Student: The target is the N-terminal Ras-GEF domain of human Rap guanine nucleotide exchange factor 5: DRYVVVSGTPEKILEHLLNDLHLEEVQDKETETLLDDFLLTYTVFMTTDDLCQALLRHYSAKKYQGKEENSDVPRRKRKVLHLVSQWIALYKDWLPEDEHSKMFLKTIYRNVLDDVYEYPILEKELKEFQKILG

The starting antibody Fv is: VH: QVQLVQSGAEVKKPGASVKVSCKASGYTFTSHFIHWVRQAPGQGLEWMGRIFPGTGDTKYAPRLQDRVTMTRDTSTSTVYMELSSLRSEDTAVYYCARAEGRRLDYWGQGTTVTVSS VL: DVVMTQSPLSLPVTLGQPASISCKSSQSLVVPFGIILLNWFQQRPGQSPRRLIYELSNRASGVPDRFSGSGSGTDFTLKISRVEAEDVGVYYCMQDLEFLLTFGQGTRLEIK

The predicted pose of the binder on its target:
């Protein structure tokens, strides 16, 4: 019997991809390939709204894999924003037009606008978002 | 409750330097930008620059970049703004302010600096 | 540098009457999703500035609803529907599009 893709499996894949991103170093080519593969295929496993909600949860998370250092919060936010930028790049004709994903993009952008005042490292991502979405 | 308390008034001669302090309390000092804004008598507000106390990272208004230095002491939760080569045009009230999000809502009481011969 | 220009610089008004203050920016303050990064501050006599309006039209906490902001990419207006004695002071527009924050010259509101 075929194994049904467990709904937690796509979430675990997303968590793994976010954990493996290293934005301050040369990115591992395997990690970038897995990120692209996930973004190209996620609709097989989850709705776009499910992905949006999962990304918001990861963006807002206070803890990261049981670590409790506040310095990790802005790094997790940057990783989510990197994934969202790649998502927009892959689906630029559709993603900003879909009502659910448009609301998500607005919410994320709104959050980054505010968060740069507490996490200055996010300024790069804010400028990238302004460029991509403008 | 966020509070920013600044050092007292100063009188200086042209060519001197002034260092104004701003002691923060009621929040995590290292996690928020502090901005400096000045106001000459009868005139408007001029942004001078900002510092992130967590890293010491600074950005200054280009017009003041040669003369302004912002520093912090994390052990006392205090930021400092130093302005060198003072001129009579530098006579102003100097404010520190902390942002919450994009809301620059927490201001110090101001420090009057008078530059006169 | 984004230059902010206010008019009038002096605004005498009668208690209970409306007031309107104009601000113009040298470049558009529009960012994605129609957000406009224009702020208004009030400075009462002898006090530190306080923010009245952020992102064009949102009132800061505790600001009366007689204050409203409006405008478009480079032309902005602060309105006070009924001026009260406590509204005396100087009003500044400010942009936070760039790290270099810039203010208008200020509009002094006085009761005549």
């Amino acid at each position: 019997d075929r194994y049904v893709v467990v709904s937690g499996t796509p979430e675990k894949i997303l968590e793994h991809l976010l954990n493996d991103l290293h934005l301050e170093e040369v990115q591992d080519k395997e990690t970038e390939t897995l990120l692209d593969d996930f973004l190209l295929t996620y609709t097989v496993f989850m709705t776009t709204d499910d992905l949006c909600q999962a990304l918001l949860r990861h963006y807002s998370a206070k803890k990261y894999q049981g670590k409790e250092e506040n310095s990790d919060v802005p790094r997790r936010k940057r990783k989510v924003l990197h994934l969202v930028s790649q998502w927009i790049a892959l689906y630029k004709d559709w993603l900003p037009e879909d009502e659910h994903s448009k609301m998500f993009l607005k919410t994320i952008y709104r959050n980054v606008l505010d968060d740069v005042y507490e996490y200055p490292i996010l300024e790069k991502e804010l400028k990238e978002f302004q460029k991509i979405l403008g | 409750q966020v509070q920013l308390v600044q050092s007292g008034a100063e009188v200086k001669k042209p060519g001197a330097s002034v260092k104004v302090s701003c002691k923060a309390s009621g929040y995590t000092f290292t996690s928020h930008f502090i901005h400096w804004v000045r106001q000459a008598p009868g005139q408007g507000l001029e942004w001078m620059g900002r510092i992130f106390p967590g890293t010491g990272d600074t950005k200054y208004a280009p017009r003041l970049q040669d003369r302004v230095t912002m520093t912090r002491d994390t052990s006392t939760s205090t930021v400092y703004m130093e302005l060198s080569s003072l001129r009579s045009e530098d006579t102003a009230v100097y404010y520190c302010a902390r942002a919450e999000g994009r809301r620059l809502d927490y201001w110090g009481q101001g420090t009057t600096v008078t530059v006169s011969s | 540098d984004v230059v902010m220009t206010q008019s009038p610089l002096s605004l005498p008004v009668t208690l209970g009457q409306p007031a309107s203050i104009s601000c113009k920016s040298s470049q558009s303050l529009v960012v994605p999703f129609g957000i406009i990064l224009l702020n208004w501050f009030q400075q009462r006599p002898g006090q530190s500035p306080r923010r009245l309006i952020y992102e064009l039209s949102n009132r800061a906490s505790g600001v009366p609803d007689r204050f409203s902001g409006s405008g478009s990419g480079t032309d902005f207006t602060l309105k006070i529907s009924r001026v009260e004695a406590e509204d005396v002071g100087v009003y500044y527009c400010m942009q936070d599009l760039e790290f270099l924050l810039t203010f208008g010259q200020g509009t002094r509101l006085e009761i005549k």

Tutor: All structures and binding outcomes here are model predictions, so experiments might show something different.

Student: What comes of V to S at position L:31 and I to W at L:35, numbering sequentially along the light (L:) and heavy (H:) chains?

Tutor: Predicted binding stays just as poor. Neither design settles convincingly on the target, so the start remains the reference.

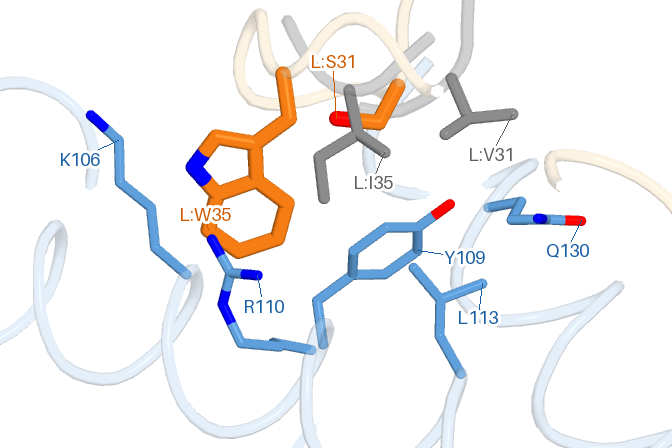
V to S at L:31 and I to W at L:35 near target Y109 and L113, with old side chains gray, new ones orange and target residues blue. Only one of the repeated predictions is pictured each time, with dashes for its possible hydrogen bonds; the text counts only contacts that most of the models share.

Student: And S to D at position H:31 with H to Y at H:32?

Tutor: This candidate is predicted to bind no better. There is still no reliable placement from which to read contacts, and both changes are dropped.

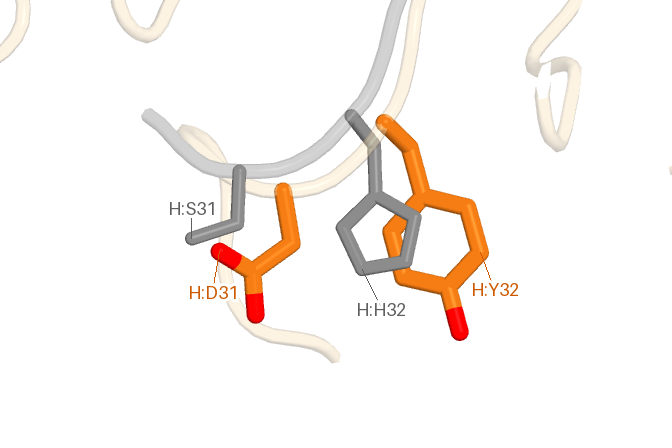
S to D at H:31 and H to Y at H:32, with the old binder overlaid on the new pose.

Student: What about F to T at position H:33 and F to I at L:99?

Tutor: It is predicted to bind far better and becomes the reference. A defined pose appears, with H:T33 grazing target Y117 and E118, and L:I99 resting against target V116. Removing bulky rings may let the surfaces meet, though neither change can be credited alone.

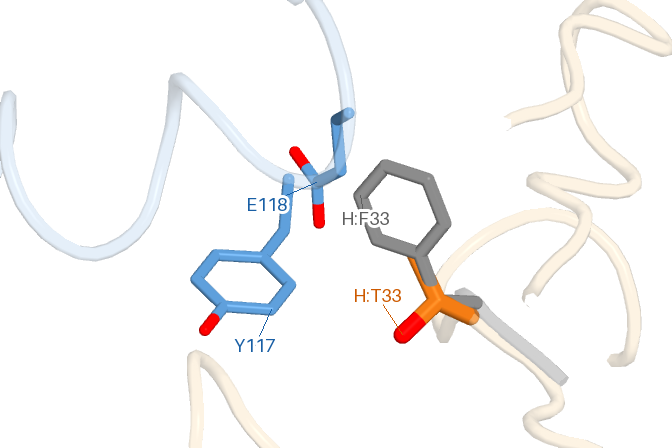
F to T at H:33, overlaid beside target Y117 and E118.

Student: Suppose we take F to K at position H:52, I to L at L:99 and L to D at L:101?

Tutor: Predicted binding is weaker, so the reference stands. H:K52 adds a salt bridge to target E118, and L:L99 reaches further across the surface. However, L:D101 trades packing against target Y117 for a hydrogen bond, while hydrogen bonds from elsewhere to target Y117 and N70 disappear. Placing a charge beside that ring may be costly.

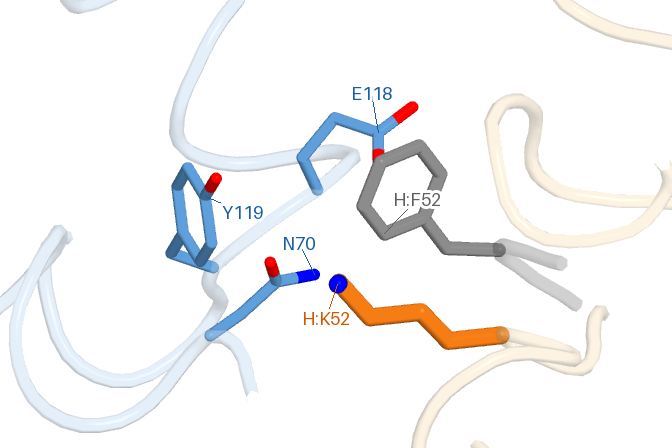
F to K at H:52, with target N70, E118 and Y119.

Student: How about E to N at position H:100, G to K at H:101 and R to Y at H:102?

Tutor: Together they give a new reference, predicted to bind more tightly. The pose shifts, and H:K101 lies against target D114, which glycine only brushed. H:N100 skims target Y117, while H:Y102 gives up arginine's packing and its salt bridge to target D114. These mixed contacts don't readily explain the gain.

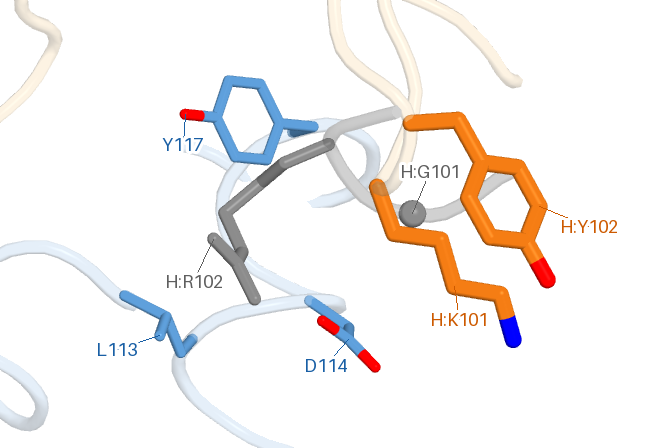
G to K at H:101 and R to Y at H:102, with target L113, D114 and Y117.

Student: What does V to Y at position L:31 do?

Tutor: The candidate is predicted to bind worse and is set aside. Valine sits against target Y109, whereas tyrosine only grazes target Y109 and Q130. The ring is probably too large to fit snugly.

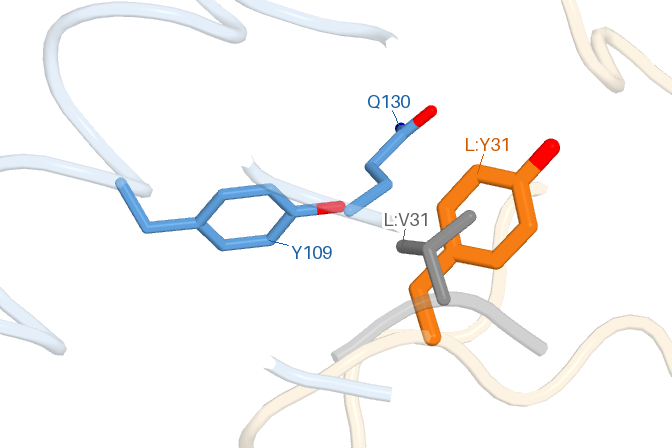
V to Y at L:31, beside target Y109 and Q130.

Student: And F to Y at position H:52, A to F at H:99 and I to L at L:99?

Tutor: It is predicted to bind about equally well, so the reference stays. H:Y52 adds a hydrogen bond to the backbone of target E118, and both other new residues press against target Y117. Losses elsewhere, including L:L37 against target L113, may cancel those gains.

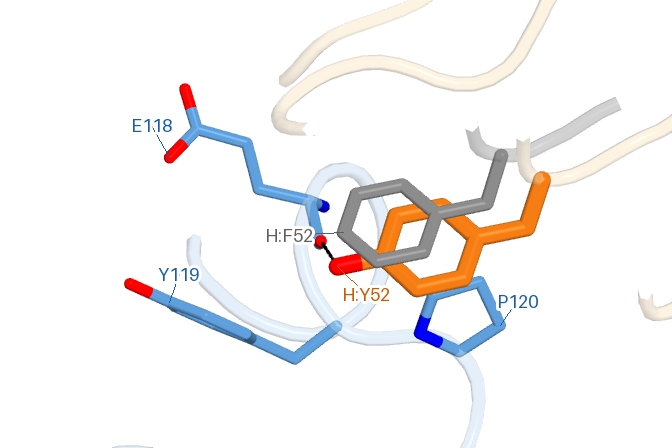
F to Y at H:52, with target E118, Y119 and P120.

Student: What follows from K to G at position H:101 with I to L at L:99?

Tutor: The pair is predicted to bind more weakly and is discarded. Leucine again broadens its contacts, but glycine cannot replace lysine's packing against target D114. Losing a positive side chain near that acid is a plausible cause, although it isn't isolated here.

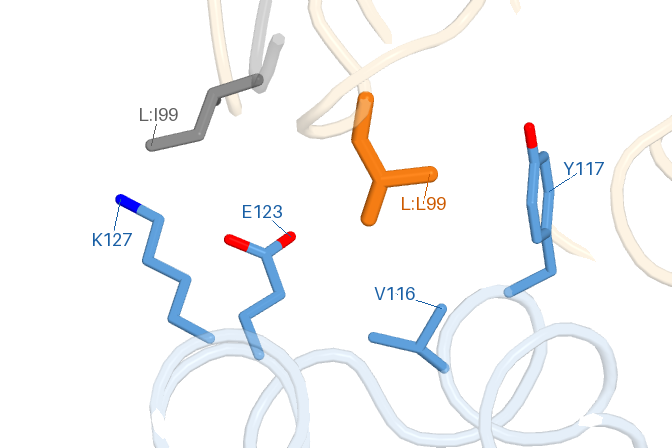
I to L at L:99, with target V116, Y117 and E123.

Student: What about K to Y at position H:101?

Tutor: That candidate is predicted to bind far worse, so lysine stays. Where lysine met target D114, there is now no trustworthy pose at all. A rigid, neutral ring may suit this acidic spot poorly.

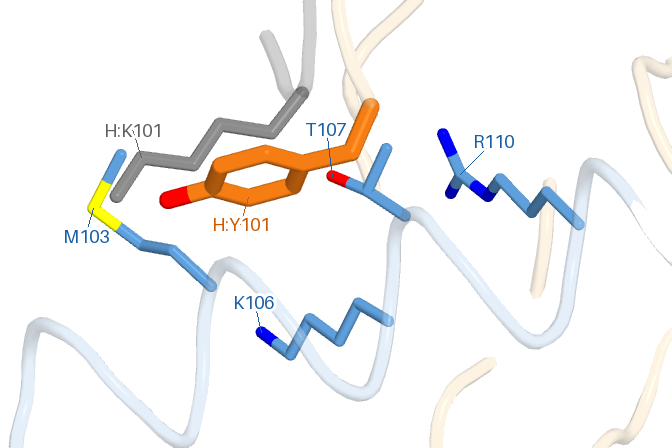
K to Y at H:101, overlaid on the new pose near target K106, T107 and R110.

Student: And P to F at position L:32?

Tutor: Much weaker binding is predicted, and the reference keeps proline. It nestles against target Y109, Q130 and L133, whereas phenylalanine leaves the binder without a dependable placement. Proline's compact ring may both fit this patch and hold the loop in shape.

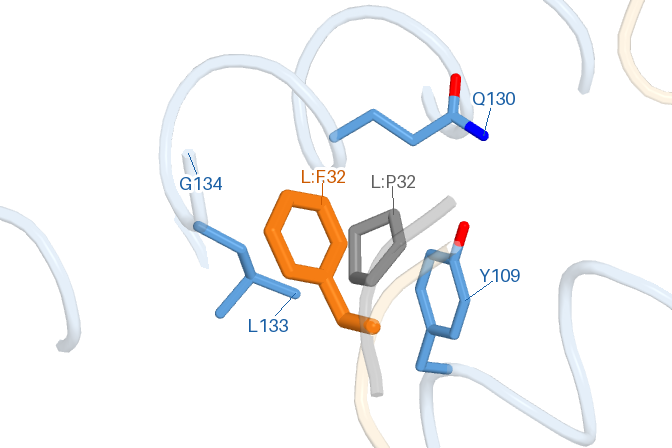
P to F at L:32, with target Y109, Q130 and L133.

Student: How does R to Y at position H:50 fare?

Tutor: Predicted binding is essentially unchanged, and arginine is retained. Tyrosine gives up the salt bridge to target E123 and leans on target P120. H:K59 takes over that bridge, which may compensate.

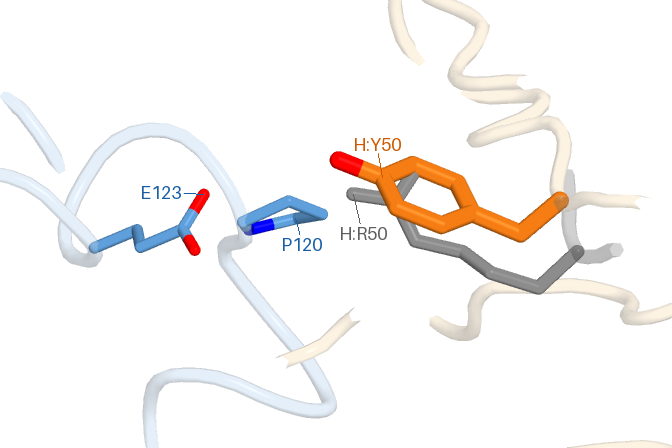
R to Y at H:50, beside target P120 and E123.

Student: What happens with V to T at position L:31?

Tutor: This candidate is predicted to bind better and becomes the reference. Threonine keeps valine's packing against target Y109, adds a hydrogen bond to it and also meets target Q130. A hydroxyl on a similarly sized side chain seems to suit these polar neighbours.

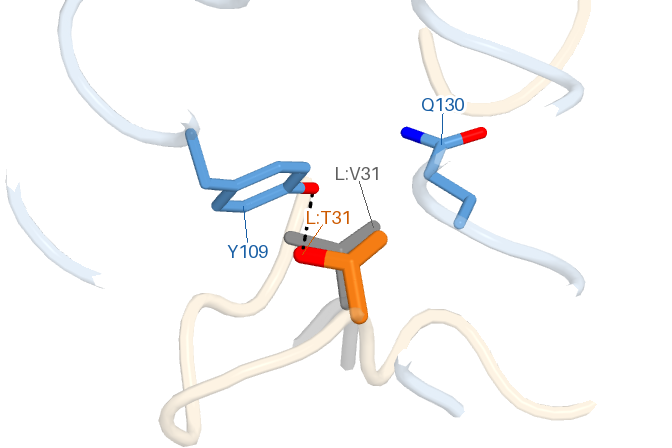
V to T at L:31, beside target Y109 and Q130.

Student: And L to V at position L:97?

Tutor: It is predicted to bind about as tightly, leaving the reference in place. Leucine only brushes target K127 and Q130, while valine's backbone hydrogen-bonds to that lysine. L:T31 loses packing, perhaps offsetting the new bond.

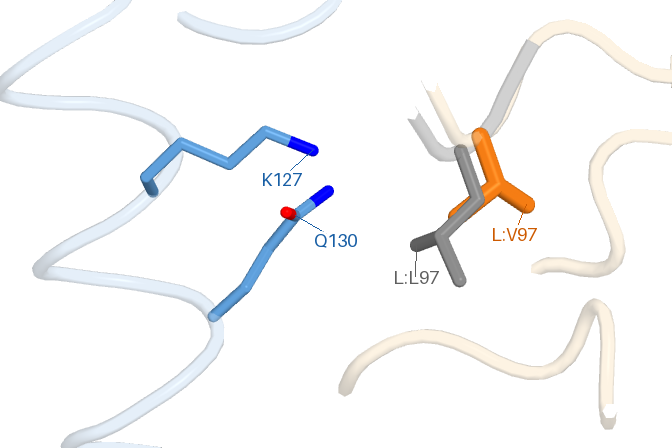
L to V at L:97, with target K127 and Q130.

Student: What of T to V at position L:31 with P to A at L:32?

Tutor: The candidate is predicted to bind far more weakly, so neither change is kept. Valine loses the hydrogen bond to target Y109, and alanine lacks proline's contacts with target Q130 and L133. Valine was tolerated earlier, which suggests that losing proline adds to the damage.

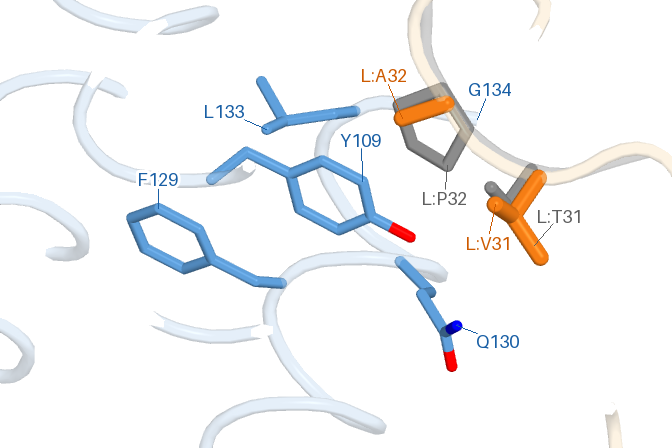
T to V at L:31 and P to A at L:32, with target Y109, Q130 and L133.

Student: Which design is best overall?

Tutor: The one carrying H:T33, H:N100, H:K101, H:Y102, L:T31 and L:I99. It is predicted to bind far better than the start, with moderate confidence in its interface: VH: QVQLVQSGAEVKKPGASVKVSCKASGYTFTSHTIHWVRQAPGQGLEWMGRIFPGTGDTKYAPRLQDRVTMTRDTSTSTVYMELSSLRSEDTAVYYCARANKYRLDYWGQGTTVTVSS VL: DVVMTQSPLSLPVTLGQPASISCKSSQSLVTPFGIILLNWFQQRPGQSPRRLIYELSNRASGVPDRFSGSGSGTDFTLKISRVEAEDVGVYYCMQDLEILLTFGQGTRLEIK

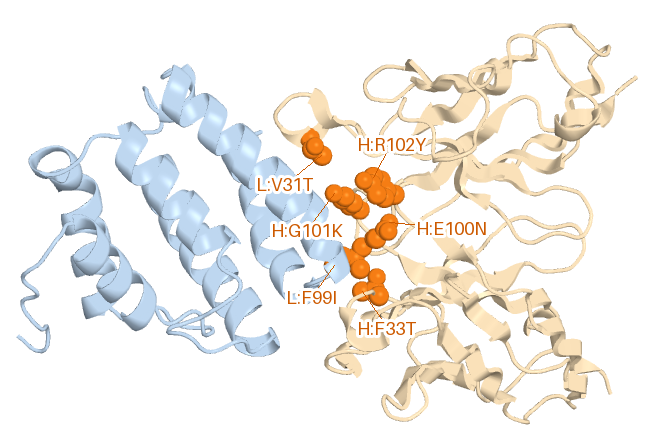
The whole complex, with the target pale blue, the binder pale orange and side chains that differ from the start as orange spheres.

Student: So what does this target want from a binder?

Tutor: Around target Y109, the predictions favor a small hydrogen-bonding threonine at L:31 and proline at L:32, with hydrophobic packing from L:F33 and L:I35. Target Y117 is held by H:A99, H:R103 and a hydrogen bond from L:D96, while H:F52 covers target E118 and P120. Salt bridges join H:R50, L:E55 and L:E98 to target E123, R110 and K127, respectively, though the first appears replaceable.

They also favor lysine at H:101 beside target D114, and the smaller pair H:T33 and L:I99 over two phenylalanines. They argue against tyrosine at L:31 or H:101, against replacing L:P32 and, more tentatively, against an acid at L:101.